# Mutational analysis of a minibinder against the ribonuclease P protein component

The target is the ribonuclease P protein component from Burkholderiales.

Target sequence: MAHPPHHVLAELETLLLPLSRPESFSASLRGPSVHAEEFRLHFRDAREPDVANDVLQSCGPAGRICVLGFVLPKRLCKHAVRRNLIRRATRDCLREHLRTVPDWPSAPPPVLVLKLTRKLPETFVSASSPALSRYVRARIQALLNLYARRGRPSATPARPGFADQGPSQIQAETRP

Starting binder sequence: NPYTIQLKNGKDYIIDIPSPPIVAKYIILYILLQTMFAIDRELKRMEKDPKASKEDIEIVSKILLELISIYKEIQQ

This is the structural model for those sequences.
Amino acid sequence: MAHPPHHVLAELETLLLPLSRPESFSASLRGPSVHAEEFRLHFRDAREPDVANDVLQSCGPAGRICVLGFVLPKRLCKHAVRRNLIRRATRDCLREHLRTVPDWPSAPPPVLVLKLTRKLPETFVSASSPALSRYVRARIQALLNLYARRGRPSATPARPGFADQGPSQIQAETRP
Amino acid sequence: NPYTIQLKNGKDYIIDIPSPPIVAKYIILYILLQTMFAIDRELKRMEKDPKASKEDIEIVSKILLELISIYKEIQQ
Repeated sequence: MAHPPHHVLAELETLLLPLSRPESFSASLRGPSVHAEEFRLHFRDAREPDVANDVLQSCGPAGRICVLGFVLPKRLCKHAVRRNLIRRATRDCLREHLRTVPDWPSAPPPVLVLKLTRKLPETFVSASSPALSRYVRARIQALLNLYARRGRPSATPARPGFADQGPSQIQAETRP
Repeated sequence: NPYTIQLKNGKDYIIDIPSPPIVAKYIILYILLQTMFAIDRELKRMEKDPKASKEDIEIVSKILLELISIYKEIQQ
């Protein structure tokens, strides 16, 4: 007997949910973040699902799920095409990250907000280009790597006198 | 539909707030995904059970494939 549903379902193992409430954006933006050049990635755990309800969570977690929002100010990035390039690059990098990392939190799912904090280099003349896409993807990957390291437990959590890694769990930058 | 919020710096920020139809789409995708994995777990259990009917296993497998098809169609 063939098992076609099992491997077809395995290909659907990730879901990116859009962050949907302005107050949820505000909560994320007040919280901790990691920083790579022009971009900041804010993170928190979802305390209430933006697009899901309590009944759905009672069925147990399935797949690797992340809630994702964007803050891309027009004053920093006026071209809609370029803002869409950033969104696509972020979703692509995040889906790959979710597929490849050894552990991903399943309950509650993380909430991530990608924020552009300054203009991209003026050397990128076109609103969209392969070079710009590579630049942005490198920054997003750096943020995801920093985020992943923030979430890891200390290697030596036991007694006093160990190297100082135990107290930091989310530490690249904290912003009020 | 994009929304603009202002942070403490007073500048415009575009946030991606999905419209109500898009919110409904993602709620449905989330429900389907949870349901499909639950059925997949049950199917795996049935496949290991020597008492389980092969006919029943095929029916459940077909149901799961139908749900996966619906999920992919909605996802587009």

All structures and binding outcomes described here are computed predictions, not measurements.

## 1. Y13E, F37M and D40S

In the starting binder, Tyr13 on strand 2 lies against target Val71. On helix 1, Phe37 touches target Leu9 and Ala62, while Asp40 hydrogen-bonds to target His6 and rests against His6 and Leu9. According to the model, Y13E, F37M and D40S together likely enhance binding, and this variant becomes the baseline.

Glu13 keeps the Val71 contact and adds a salt bridge to target Lys115, Met37 meets target Ala62 and Gly63, and Ser40 retains only the hydrogen bond. Binder Ile5 and Leu29 also gain contacts. The new charge pair may help, but no single mutation can be credited.

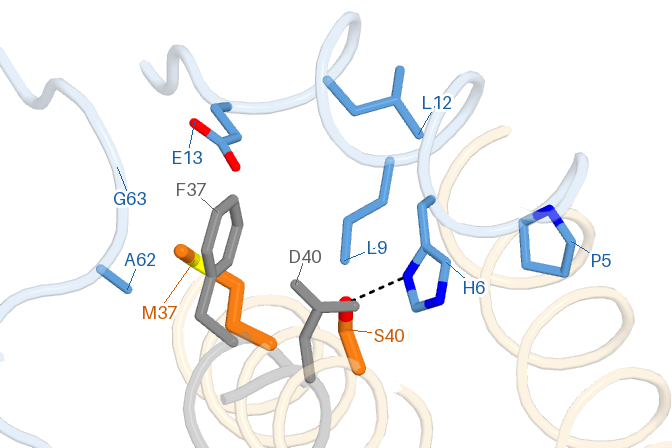
F37M and D40S near target His6, Leu9, Ala62 and Gly63, with old side chains gray, new ones orange and target residues blue. Each close-up shows one of several predicted models, with close polar atoms joined by dashes; the text counts only contacts that most of the models share.

## 2. D16M, E47Y and L65V

Binder Asp16, on strand 2, pairs its backbone with target Phe70 and forms a salt bridge with Arg87. Glu47 on helix 1 hydrogen-bonds to target His3 and His6, and Leu65 on helix 2 touches target Pro5. The binder bearing D16M, E47Y and L65V is predicted to bind far worse than the baseline and is discarded. It cannot be placed reliably on the target. Losing two interacting carboxylates is a plausible cause, although the mutations are not separated.

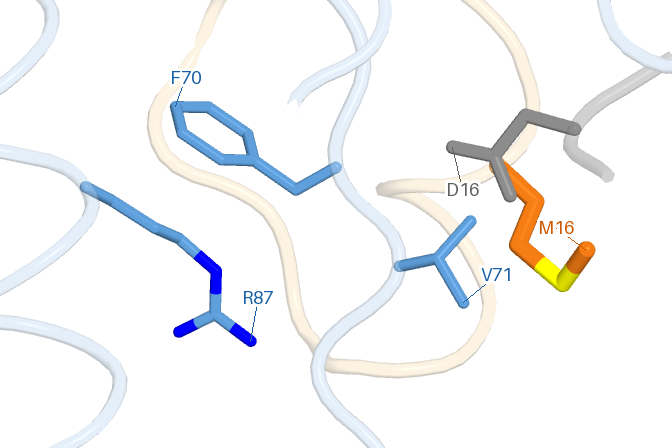
D16M with target Phe70, Val71 and Arg87.

## 3. I5L, Y30F and Y71P

Binder Ile5, on strand 1, contacts target Pro22, Phe25 and Ser26. Tyr30 on helix 1 sits among target Leu15, Leu56 and Ile65 and hydrogen-bonds to the Gly60 backbone, while Tyr71 on helix 2 touches target Leu12. In the prediction, I5L, Y30F and Y71P make the binder far less adherent, so the baseline stands. No dependable arrangement emerges. Proline may disrupt helix 2, and phenylalanine lacks tyrosine's hydrogen-bonding hydroxyl, but neither effect is isolated.

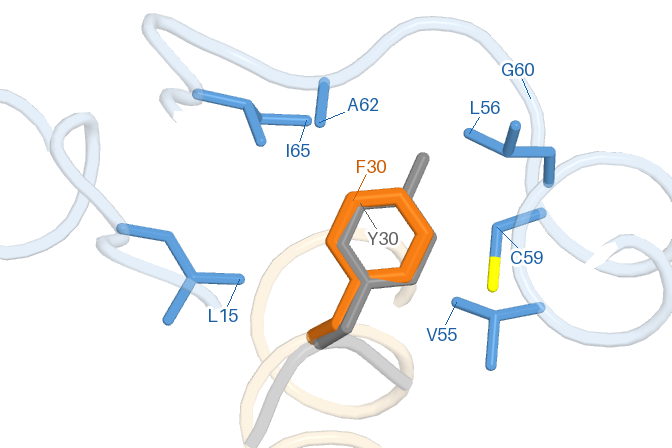
Y30F among target Leu15, Leu56, Gly60 and Ile65.

## 4. K44I

Binder Lys44, on helix 1, rests against target His6. In the K44I variant, the computed hold on the target is weaker, and lysine is kept. Ile44 still touches His6, but binder Glu47 loses its hydrogen bond to that histidine and binder Ile68 leaves target Leu9. A rigid, branched side chain may fit less well here than flexible lysine.

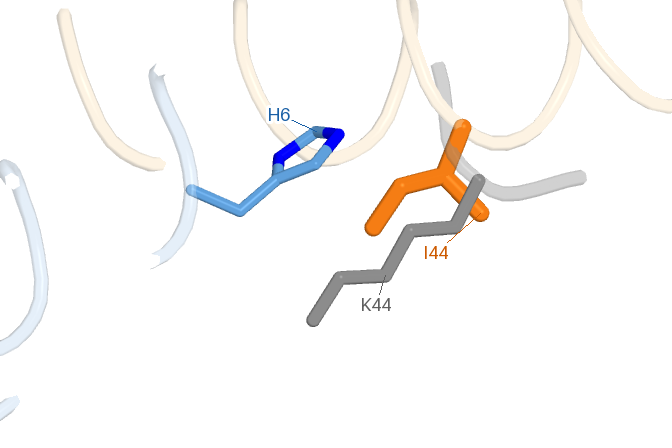
K44I beside target His6.

## 5. L7F

Binder Leu7, on strand 1, contacts target Leu29. The model indicates that L7F likely diminishes binding greatly, and the mutation is dropped. The variant's position on the target is uncertain. Since both residues are hydrophobic, the ring's size or shape is the more likely difficulty.

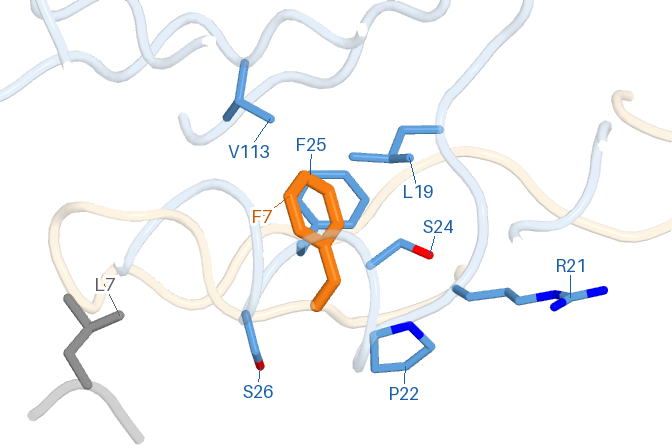
L7F laid onto the earlier design's pose, near target Pro22, Phe25 and Ser26.

## 6. L7F, Q34L and E47H

Binder Leu7 touches target Leu29, and binder Glu47 hydrogen-bonds to target His3 and His6. Gln34, on helix 1, touches target Ala62 and hydrogen-bonds to the backbone of Cys59 and Gly60. The binder bearing L7F, Q34L and E47H is expected to bind worse than the baseline and is not retained.

The binder shifts: Phe7 has no lasting partner, Leu34 grazes target Val55, and His47 meets target Pro4. Binder Asp16 loses its backbone pairing with target Phe70. Lost hydrogen bonds may contribute, but the contacts do not explain why the penalty is milder than for L7F alone.

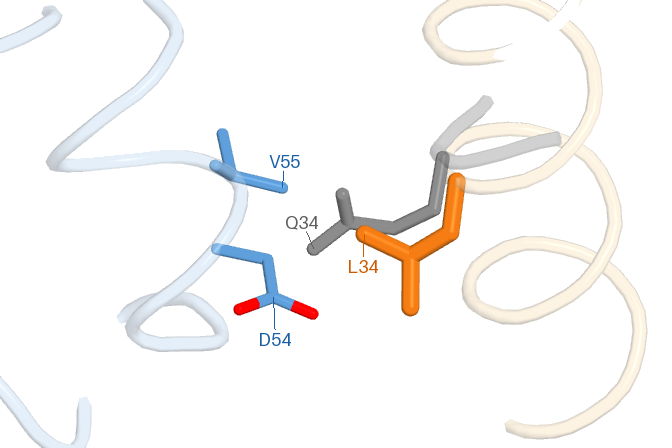
Q34L near target Asp54 and Val55, with the old binder laid onto the new pose.

## 7. I14E

Binder Ile14, on strand 2, makes marginal contact with target Val71. As modelled, I14E makes the binder adhere more strongly, and it joins the baseline. Glu14 lies against target Pro73 and Lys74 and hydrogen-bonds to the Lys74 backbone. A longer, polar side chain probably suits this loop because it can accept a hydrogen bond that isoleucine's cannot.

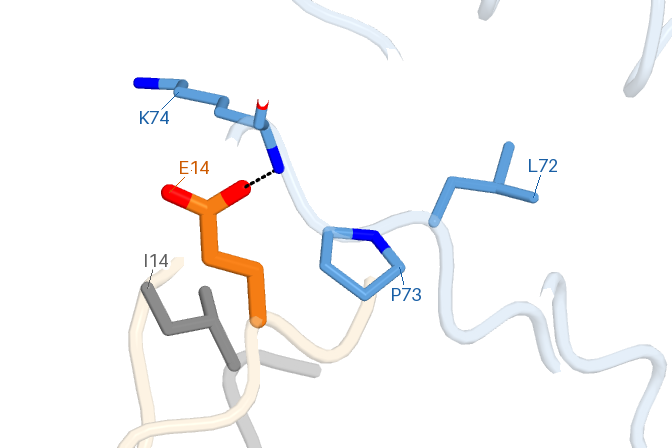
I14E beside target Leu72, Pro73 and Lys74.

## 8. P2W, I15D and M37Q

Binder Pro2, on strand 1, has no persistent partner. Ile15 on strand 2 touches target Pro22 and Phe25, and Met37 on helix 1 touches target Leu9 and Ala62. In the variant with P2W, I15D and M37Q, the predicted hold is far weaker, and all three are rejected. The model finds no trustworthy complex. Polar groups at two hydrophobic contacts may be responsible, though Trp2 cannot be excluded.

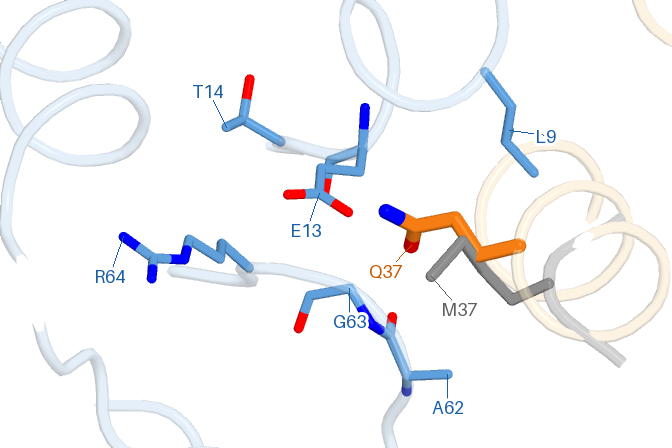
M37Q laid onto the earlier design's pose, near target Leu9, Ala62 and Gly63.

## 9. I27D

Binder Ile27, on helix 1, leans on target Val55. By the model's account, I27D likely reduces binding sharply, leaving the baseline unchanged. No bound position is reliably defined. A charge may be costly beside this nonpolar surface, and aspartate may also destabilize the helix.

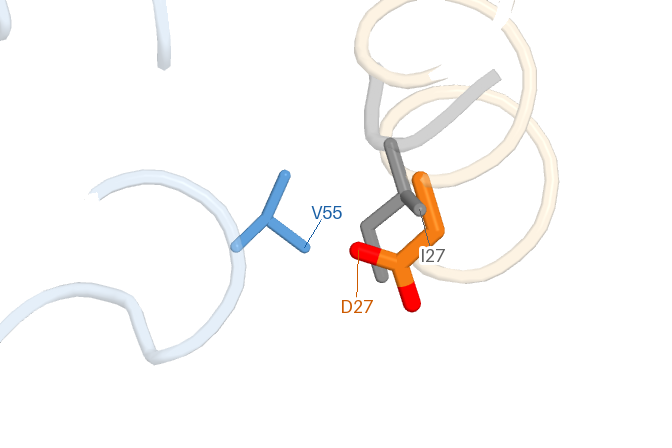
I27D laid onto the earlier design's pose, beside target Val55.

## 10. S40D

Binder Ser40, on helix 1, hydrogen-bonds to target His6, and S40D restores the starting residue. The binder bearing it is predicted to bind better than the baseline, which it replaces. Asp40 keeps the bond and also presses against target His6 and Leu9. Binder Glu47 gains packing against His6, although binder Tyr30 loses its bond to target Gly60, and Gln34 its contact with target Ala62. Closer fit around His6 probably explains the gain, suggesting that variant 1 improves despite D40S.

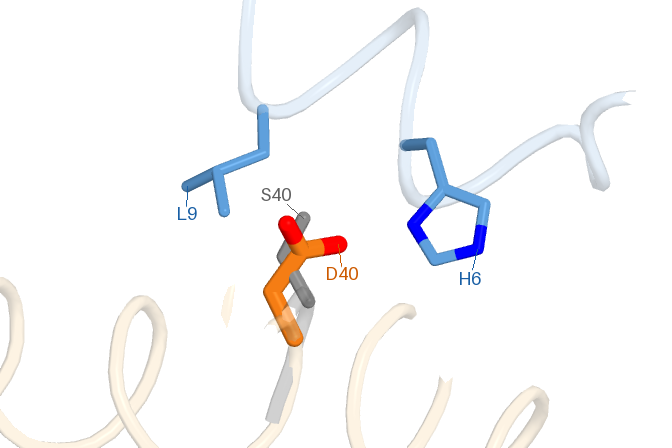
S40D with target His6 and Leu9.

## 11. I27G

In the present baseline, binder Ile27 on helix 1 no longer touches the target consistently. In the calculation, I27G makes the binder adhere more strongly, and it is carried forward. Gly27 has no stable partner either, so the contacts do not explain the gain. The result does suggest that the I27D penalty comes from introducing aspartate rather than removing isoleucine.

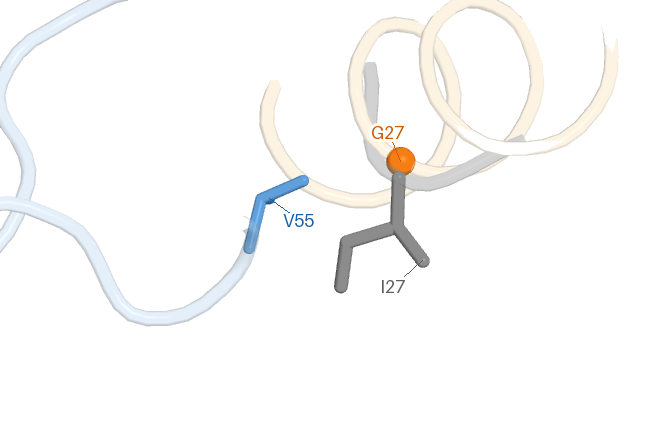
I27G near target Val55.

## 12. N1G

Asn1, in the binder's N-terminal loop, makes no sustained target contact. In the N1G variant, the modelled hold is about the same, and the baseline stays. Gly1 is equally unengaged, consistent with a position outside the interface.

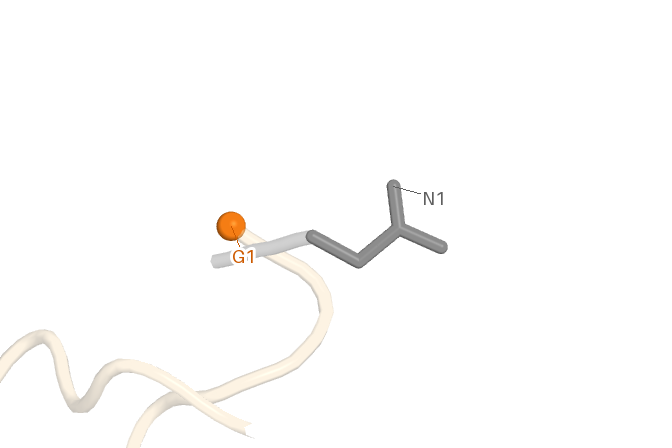
N1G with the old binder laid onto the new pose and no target residue close enough to draw.

## 13. D40Y

Binder Asp40, on helix 1, hydrogen-bonds to target His6 and contacts both His6 and Leu9. The model suggests that D40Y likely diminishes binding severely, so aspartate is kept. Tyr40 leaves His6 and lies against target Leu9, Leu12 and Ala62. The binder moves, gaining some contacts but losing others, including that of its Tyr3 with target Pro22. The bulky ring apparently cannot reproduce aspartate's fit against the histidine.

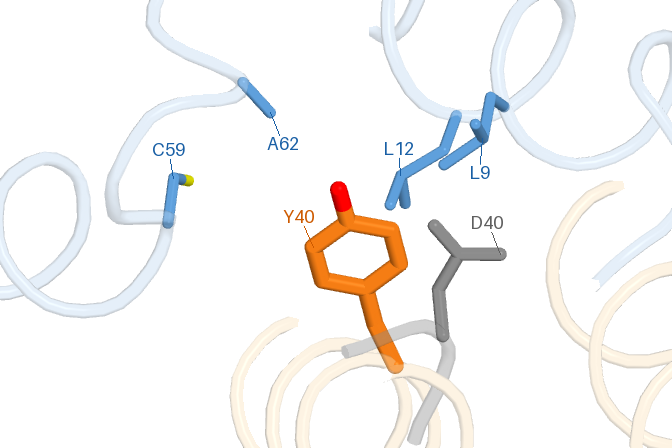
D40Y near target Leu9, Leu12, Cys59 and Ala62, with the old binder laid onto the new pose.

## 14. I22T

Binder Ile22, on helix 1, only brushes target Pro18. The binder bearing I22T is predicted to bind about as well as the baseline and is not adopted. Thr22 makes the same glancing contact, while binder Tyr30 gains target Cys59 and binder Met37 loses target Leu9. Position 22 appears to contribute little directly.

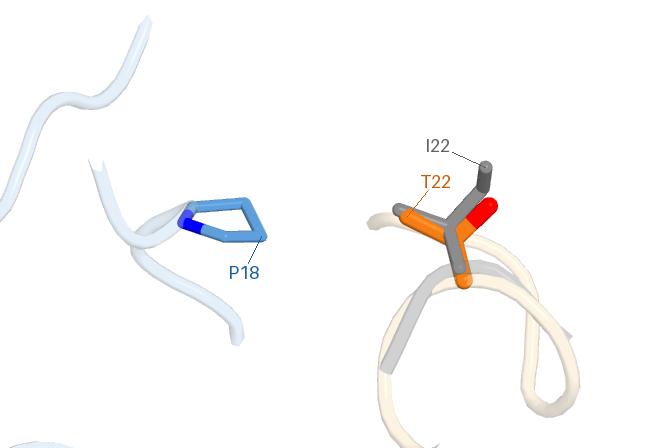
I22T beside target Pro18.

## 15. D40S

Serine again replaces binder Asp40, the helix 1 residue that engages target His6 and Leu9, now as a single mutation. In this prediction, D40S renders the binder far less adherent, and Asp40 remains. Ser40 preserves the hydrogen bond but loses the packing against both residues. Binder Glu47 also stops packing against His6, and binder Tyr30 trades target Leu56 for Leu15. Together with variant 10, this implies that a hydrogen bond alone cannot match aspartate, whose size and perhaps charge also matter.

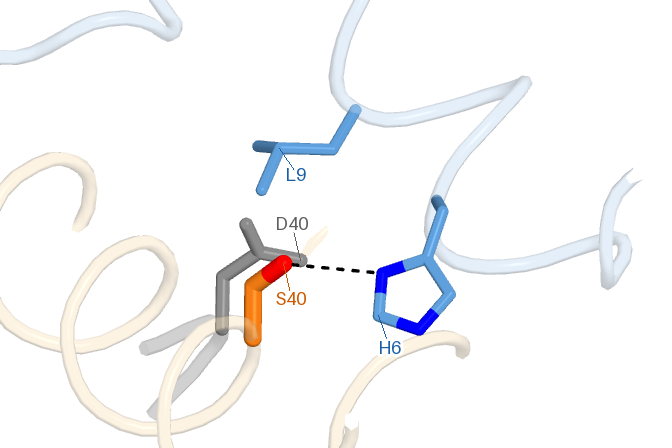
D40S with target His6 and Leu9.

## 16. I17L

Binder Ile17, in the loop after strand 2, contacts target Pro22 and Phe25. In the I17L variant, the computed hold is essentially unchanged, and isoleucine is retained. Leu17 keeps both contacts and adds target Ser20, so the site seems to accept either branching pattern.

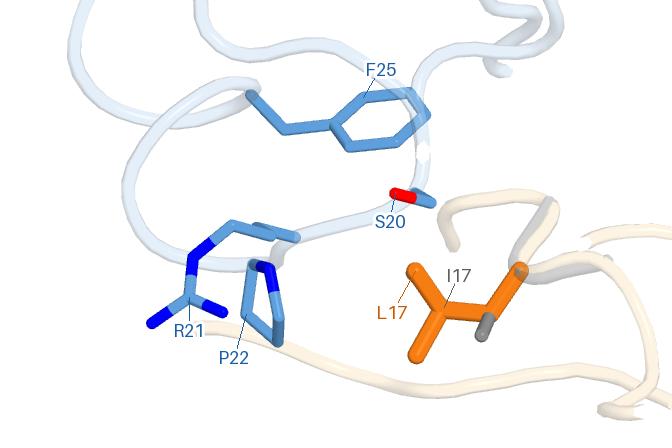
I17L near target Ser20, Arg21, Pro22 and Phe25.

## 17. I17M

The same binder loop residue, Ile17, which touches target Pro22 and Phe25, becomes methionine. According to the model, I17M likely has little effect on binding, and the baseline stands. Met17 reaches target Ser20 and Pro22 but not Phe25, and binder Met37 loses target Leu9. The position appears tolerant of similarly sized hydrophobic side chains.

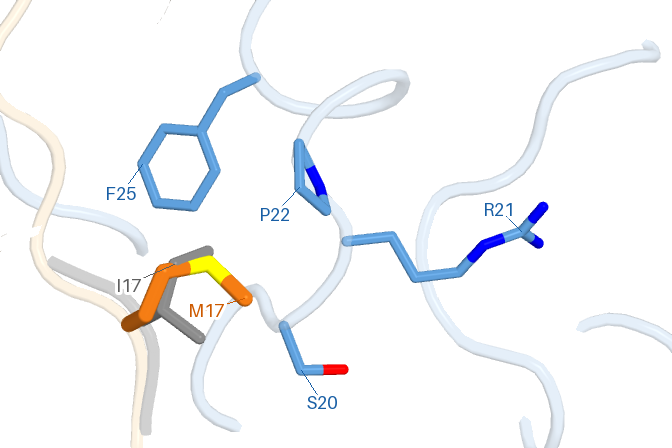
I17M near target Ser20, Arg21, Pro22 and Phe25.

## The final design and the target's preferences

The best design carries Y13E, I14E, I27G and F37M. It is predicted to bind far better than the starting binder, with a confidently modelled interface.

Final binder sequence: NPYTIQLKNGKDEEIDIPSPPIVAKYGILYILLQTMMAIDRELKRMEKDPKASKEDIEIVSKILLELISIYKEIQQ

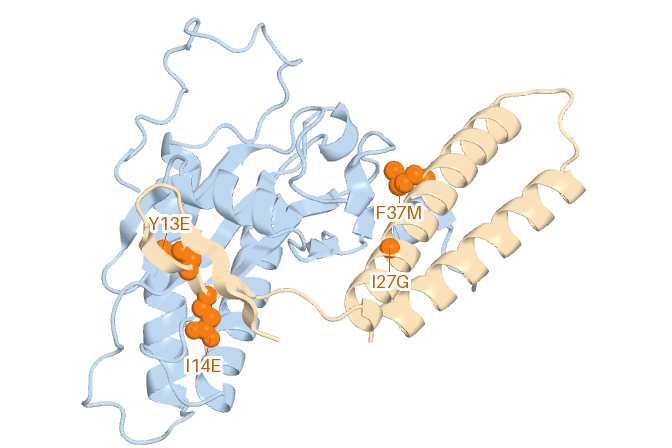
The whole final complex, with the target pale blue, the binder pale orange and side chains that differ from the start as orange spheres.

The predictions favor broad hydrophobic coverage. Binder Ile5, Ile15 and Ile17 cover target Pro22 and Phe25, while binder Tyr26, Tyr30 and Leu33 meet the patch containing target Leu15, Leu17 and Ile65. Binder Met36, Met37 and helix 2 lie along the target's N-terminal region, around Pro5, Leu9 and Leu12. Most of these roles rest on modelled contacts rather than isolated mutations.

They also favor well-placed acidic residues. Single mutations support binder Asp40 against target His6 and Leu9, and binder Glu14 at the target Lys74 backbone. Binder Glu13, Asp16 and Glu47 engage target Lys115, Arg87 and His6, respectively, but are tested only in combinations. Elsewhere in the binder, lysine is preferred to isoleucine at position 44 and glycine to isoleucine at 27, while positions 1, 17 and 22 tolerate the substitutions tried.

The predictions argue against serine or tyrosine at binder position 40, aspartate at 27 and phenylalanine at 7. Less certainly, they discourage polar residues at the hydrophobic contacts of positions 15 and 37, and proline within helix 2.